Biochemist: How does this 94-residue minibinder sit on its target, a Streptomyces hemerythrin?

Target sequence: MGHGGNVIAELTADHREVEELFQQIEAQPVDHPQRRDLADRLTAELVQHSVAEEMHLYPTVRKHVRSGAELADKELAEHTKIERMLKNLEDLNADDPRFNDIVAKLKLEFAAHLREEENDLFPKLAATCSPEKLDELGQLVRRAKETAPTRPHPALPHTPPANKLIAPGAGLVDRVRDLLSGRKTTG

Starting binder: RYFRDRRLLRRFRRRFRGTRRDARRFVRRAERYHRRGDLDRLLDAVEEFYVEMLQQHPADARLLYLFFKQVLDAAARNPRGNGFLDILFEVMLA

Structural biologist: The structures and effects I describe are computed predictions, not measurements, and real binding may differ. The binder lays its second and third helices against a mostly helical, largely hydrophobic stretch of the target, from Leu165 to Leu180, which includes the charged Arg177. Every residue I number above 100 is the target's, and the rest are the binder's. Each mutant is built on and compared with the best design so far, the incumbent.

Biochemist: Tyr50, in helix 2, touches target Ile166 and Gly169 and hydrogen-bonds to the Leu165 backbone. Tell me what Tyr50→Ser does to affinity.

Structural biologist: Lowers it sharply, by prediction. The mutant cannot be placed reliably on the target. Serine is probably far too small to fill the space the ring occupies.

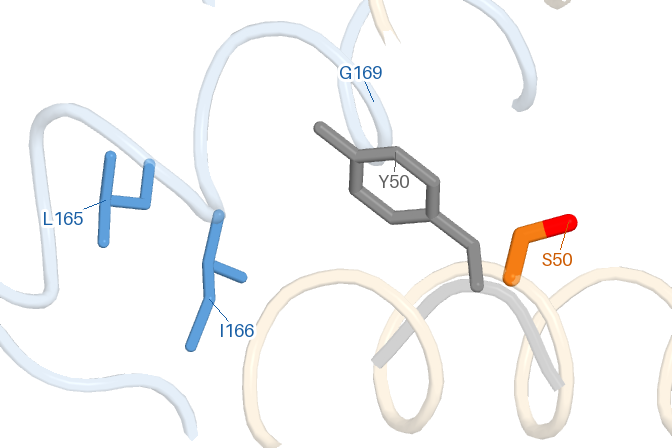
Tyr50→Ser laid onto the incumbent's pose, with the old side chain gray, the new one orange, and target Leu165, Ile166 and Gly169 blue. Throughout, dashed lines are the polar contacts of just the one model drawn; a bond that most other predictions lack is treated as absent in the text.

Biochemist: Asp44, in helix 2, forms a salt bridge with target Arg177. What's Asp44→Gln likely to do to binding?

Structural biologist: Likely diminish it. The neutral glutamine only grazes Arg177, and binder Asp40 loses its salt bridge and backbone hydrogen bond to that arginine. Glu47 picks up a bridge to it, apparently without making up the loss.

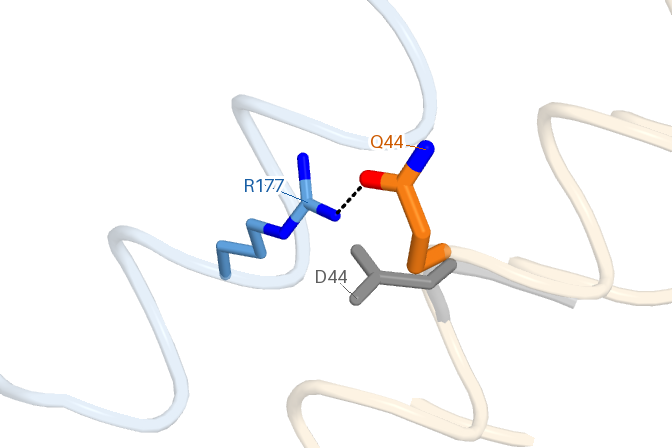
Asp44→Gln beside target Arg177.

Biochemist: Glu47, in helix 2, lies against target Ala170 and Val173. What's the predicted effect of Glu47→Leu on binding?

Structural biologist: Positive. Leucine meets the same residues, and presumably suits their nonpolar side chains better than a carboxylate, which is costly to pull out of water. This mutant becomes the incumbent.

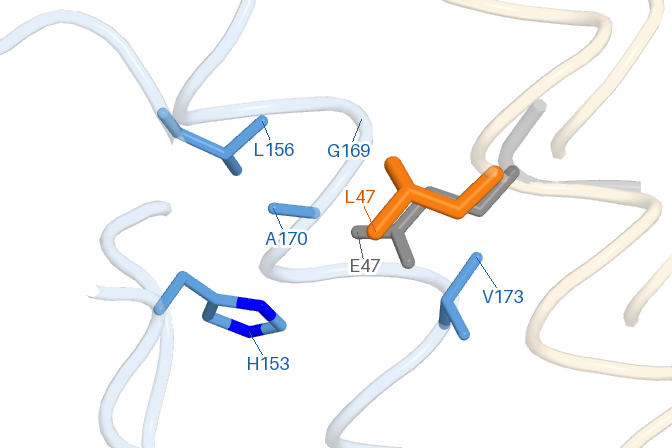
Glu47→Leu among target His153, Leu156, Gly169, Ala170 and Val173.

Biochemist: Further along that helix, Leu54 touches target Leu165 and Ile166. Does Leu54→Val make the binder stick better?

Structural biologist: Yes, it improves predicted binding. Valine keeps both partners, and binder Ala61 now reaches Leu165. The shorter side chain may let the surfaces settle closer. The change is carried forward with Leu47.

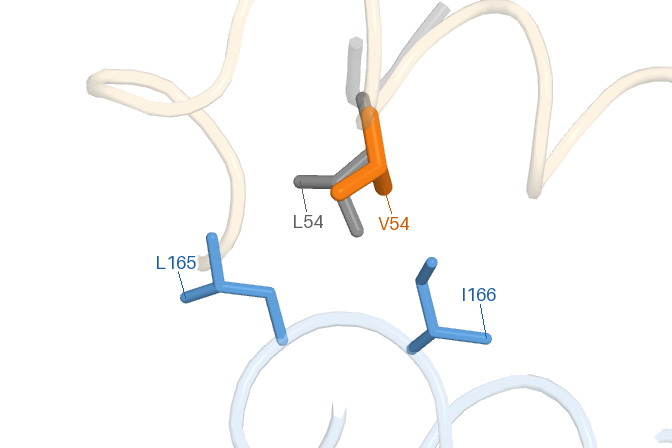
Leu54→Val with target Leu165 and Ile166.

Biochemist: Arg15, in helix 1, has no lasting contact with the target. Tell me what Arg15→Phe does to affinity.

Structural biologist: Raises it, in the model. Phenylalanine makes no consistent contact either, though binder Val51 gains target Leu156 and Gln55 gains Ile166. The effect may be indirect, and the contacts don't show how it arises. Phe15 joins the incumbent.

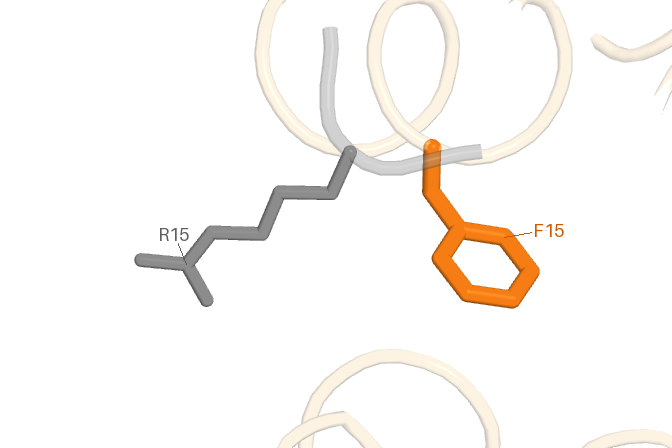
Arg15→Phe, with no target residue near enough to draw.

Biochemist: Leu72, in helix 3, rests on target Leu172, Val173 and Val176. What's Leu72→Tyr likely to do to binding?

Structural biologist: Likely diminish it. Tyrosine keeps Leu172 and Val176 but trades Val173 for Arg175, while binder Gln55 loses Ile166 and Ala76 loses Val176. The ring seems too bulky here and may push its neighbors away from the target.

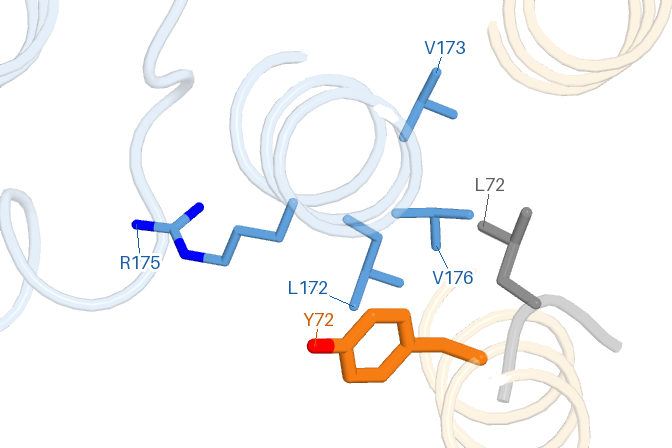
Leu72→Tyr against target Leu172, Val173, Arg175 and Val176.

Biochemist: Back to Tyr50, with its hydrogen bond to target Leu165 and its contacts with Ile166 and Gly169. What's the expected effect of Tyr50→Phe?

Structural biologist: Neutral. The hydrogen bond goes, while the ring still covers Ile166 and Gly169. Set beside the serine mutant, this suggests the ring matters much more than the hydroxyl. A tie leaves the incumbent in place, so tyrosine stays.

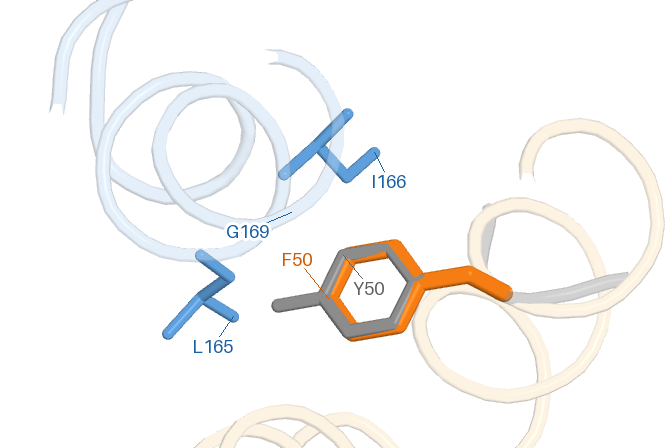
Tyr50→Phe with target Leu165, Ile166 and Gly169.

Biochemist: Pro79, in a loop, contacts target Leu180. Does Pro79→Tyr make the binder hold on better?

Structural biologist: No, predicted binding stays roughly where it is. Tyrosine only brushes Leu180, and binder Ala76 slips off Val176, so these contacts probably contribute little.

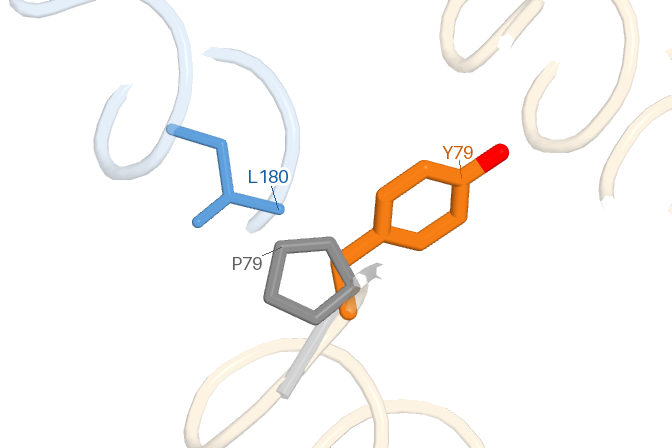
Pro79→Tyr near target Leu180.

Biochemist: Leu39, in helix 2, just skims that same Leu180. Tell me what Leu39→Trp does to affinity.

Structural biologist: Leaves it about unchanged, as computed. Tryptophan makes fuller contact with Leu180, and binder Leu43 and Val46 settle against Val173, but Ala76 loses Val176. The gains may be too marginal to matter.

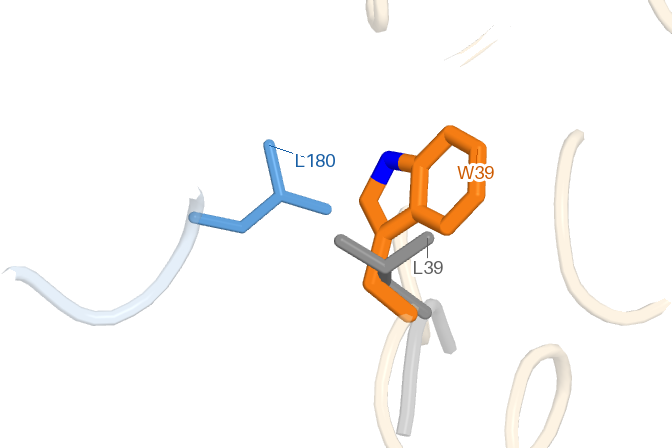
Leu39→Trp beside target Leu180.

Biochemist: Lys69, in helix 3, leans on target Leu172. What's Lys69→Asp likely to do to binding?

Structural biologist: Likely nothing. Aspartate still touches Leu172, and binder Leu43 gains Val173. With an uncharged partner, the sign of the charge here appears unimportant.

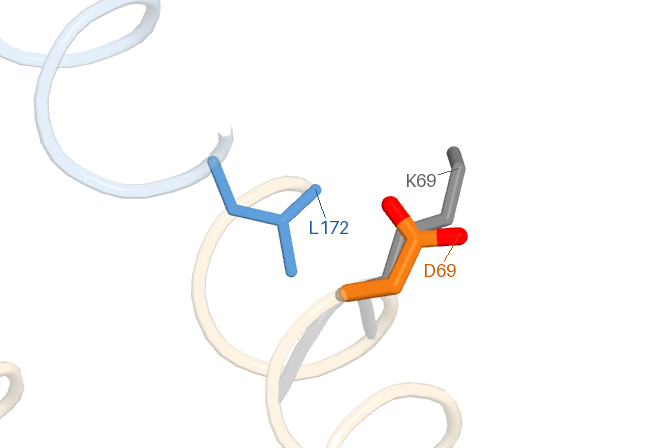
Lys69→Asp next to target Leu172.

Biochemist: Asp40, in helix 2, has a salt bridge and a backbone hydrogen bond with target Arg177. What's the modelled effect of Asp40→Lys?

Structural biologist: Neutral. Lysine holds no stable contact with the target, yet the loss has no clear cost. Perhaps Asp44, which keeps its own bridge, is partner enough for the arginine.

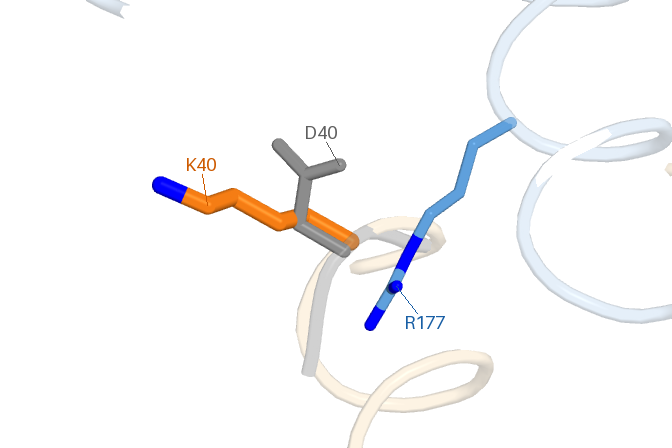
Asp40→Lys with target Arg177.

Biochemist: Gln55, in helix 2, touches target Ile166 in the incumbent. Does Gln55→Tyr make the binder stick better?

Structural biologist: No, binding is expected to stay about level. Tyrosine touches the same isoleucine and finds no new partner, so its extra surface seems to go unused.

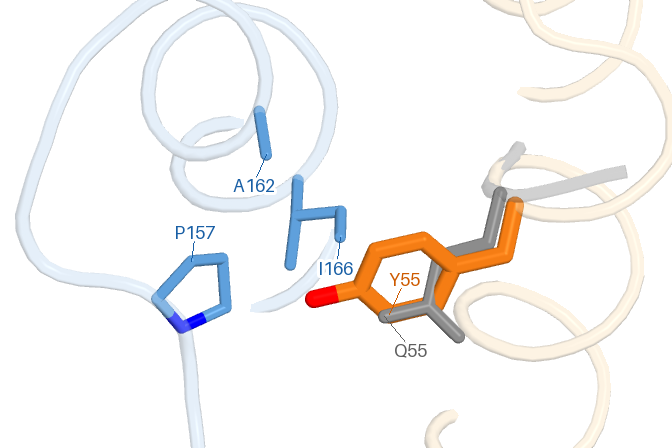
Gln55→Tyr near target Pro157, Ala162 and Ile166.

Biochemist: Val46, in helix 2, makes only glancing contact with target Val173. Tell me what Val46→Trp does to affinity.

Structural biologist: Lowers it, according to the prediction. Tryptophan still hardly reaches Val173, although binder Leu43 now meets it. The contacts don't explain the drop, though so large a ring might crowd the binder's own helices.

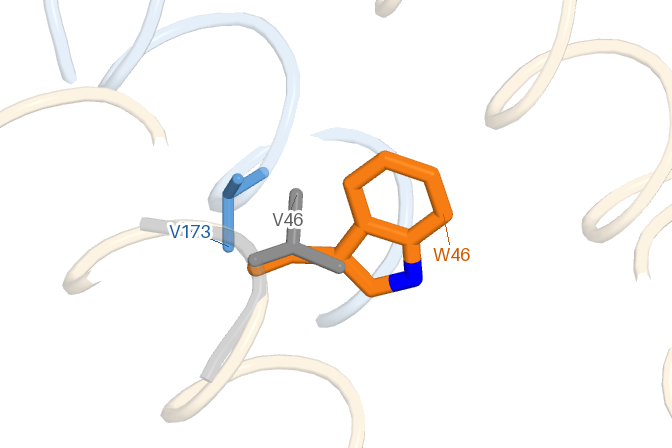
Val46→Trp beside target Val173.

Biochemist: The incumbent still has Asp40, bridged and hydrogen-bonded to target Arg177. What's Asp40→Arg likely to do to binding?

Structural biologist: Likely nothing. Like lysine, arginine gives up both interactions and forms no persistent replacement. That strengthens the inference that an acid at this position is dispensable.

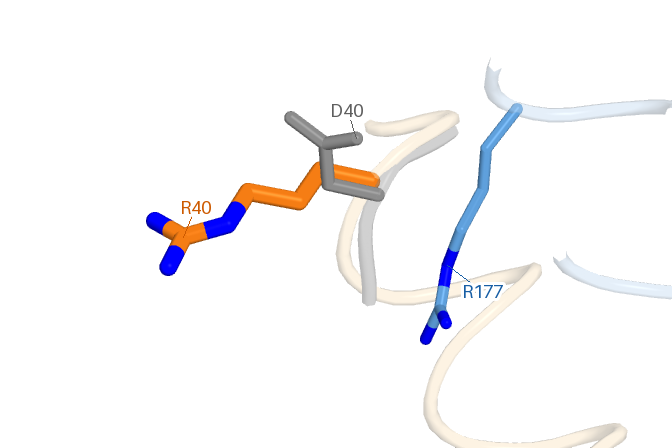
Asp40→Arg with target Arg177.

Biochemist: Tyr50 still covers target Ile166 and Gly169 and bonds to the Leu165 backbone. What's the predicted effect of Tyr50→Thr?

Structural biologist: Negative, and strongly so. No trustworthy bound arrangement emerges. Threonine, like serine, offers a hydroxyl without a ring, whereas phenylalanine offers the ring alone and is tolerated. The broad aromatic face probably anchors the binder over Gly169, where the lack of a side chain leaves room for it.

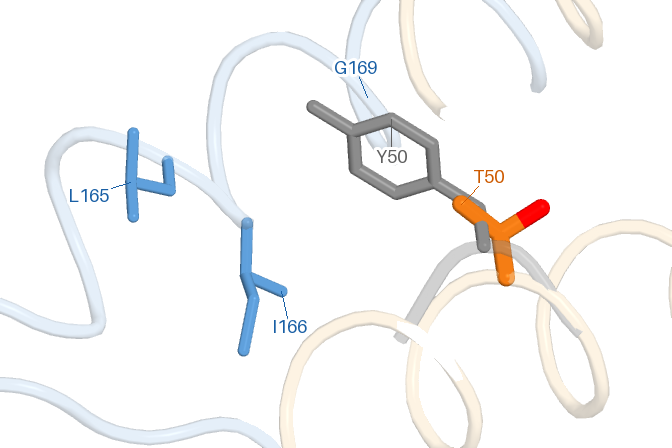
Tyr50→Thr laid onto the incumbent's pose, with target Leu165, Ile166 and Gly169.

Biochemist: Val54 sits against target Leu165 and Ile166. Does Val54→Phe give a tighter hold?

Structural biologist: No, it makes predicted binding worse. Phenylalanine keeps both and adds Ala162. Elsewhere, binder Leu43 gains Val173, Tyr50 presses against Leu165 and Tyr65 reaches Gly169, but Val51 and Gln55 lose Ile166, and Ala76 loses Val176. The bulk seems to shift the interface into a poorer fit, consistent with valine also outdoing leucine here.

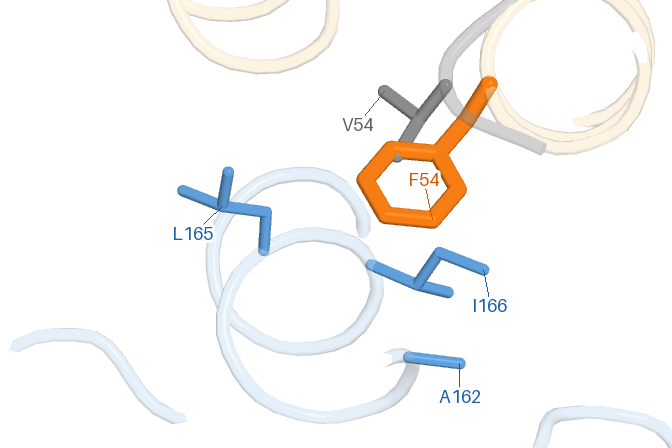
Val54→Phe against target Ala162, Leu165 and Ile166.

Biochemist: Leu43, in helix 2, contacts target Val176 and Arg177. Tell me what Leu43→Ile does to affinity.

Structural biologist: Lowers it, in the model. Isoleucine keeps Arg177 but exchanges Val176 for Val173. The side chains are the same size, so shape is the likely cause: branching next to the backbone may direct the bulk away from Val176.

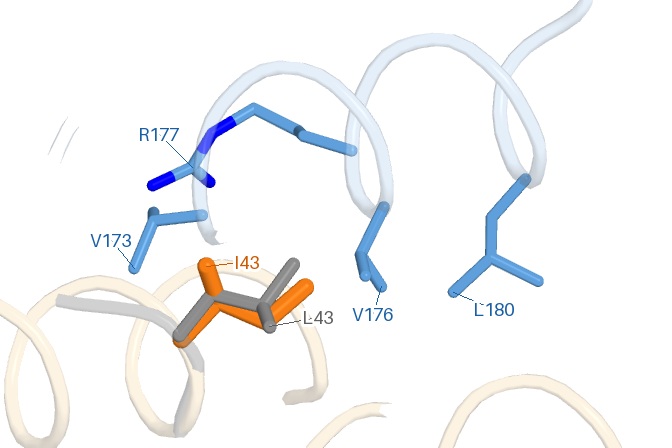
Leu43→Ile among target Val173, Val176, Arg177 and Leu180.

Biochemist: Ala76, in helix 3, touches target Val176. What's Ala76→Gly likely to do to binding?

Structural biologist: Likely nothing. Glycine makes only faint contact with Val176, Leu179 and Leu180. The alanine methyl appears to add little, which agrees with other mutants that lose its contact and still tie.

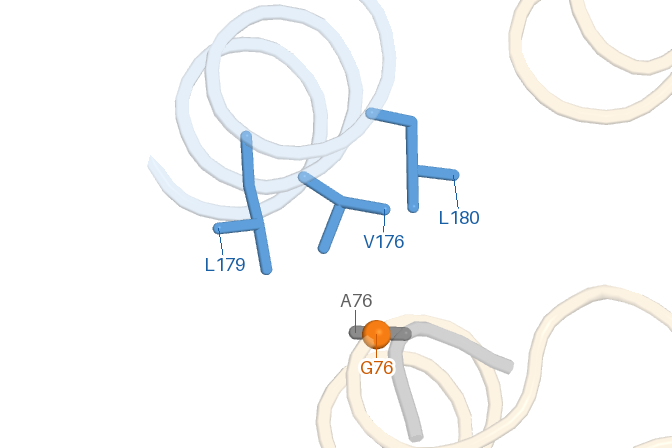
Ala76→Gly near target Val176, Leu179 and Leu180.

Biochemist: Which design comes out best overall?

Structural biologist: The one carrying Glu47→Leu, Leu54→Val and Arg15→Phe. It is predicted to bind far better than the starting design, and its interface is modelled with confidence.

Its sequence: RYFRDRRLLRRFRRFFRGTRRDARRFVRRAERYHRRGDLDRLLDAVLEFYVEMVQQHPADARLLYLFFKQVLDAAARNPRGNGFLDILFEVMLA

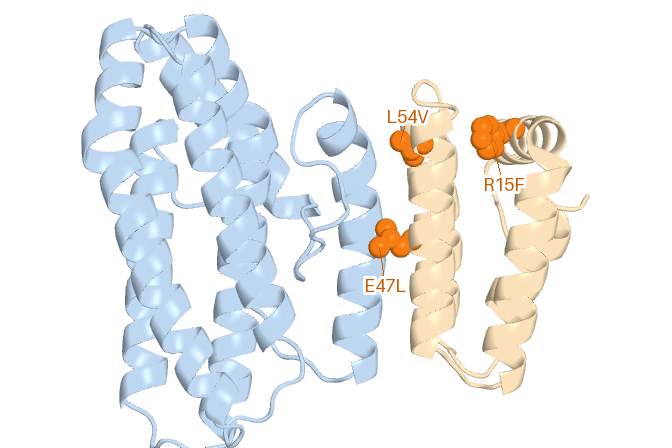
The whole final complex, with the target pale blue, the binder pale orange, and the side chains changed by Arg15→Phe, Glu47→Leu and Leu54→Val as orange spheres.

Biochemist: So what does this target want from a binder?

Structural biologist: The predictions favor a closely fitted hydrophobic face with a well-placed acid. On binder helix 2, that means an aromatic ring at position 50, tyrosine or phenylalanine, over target Ile166 and Gly169. It also means leucine at 47 against Ala170 and Val173, a compact valine at 54 against Leu165 and Ile166, leucine at 43 reaching Val176, and aspartate at 44 paired with Arg177. On helix 3, leucine at 72 suits the patch formed by Leu172, Val173 and Val176. Away from the interface, phenylalanine is favored over arginine at 15, for unclear reasons.

Binder positions 39, 40, 55, 69, 76 and 79 tolerate the changes tried, including charge reversals at 40 and 69, but gain nothing from them. Above all, the predictions argue against a small polar residue at 50. They also disfavor glutamate on the nonpolar patch facing 47, glutamine in place of the acid at 44, isoleucine at 43, and large aromatics at 46, 54 or 72, even where the ring reaches a new partner.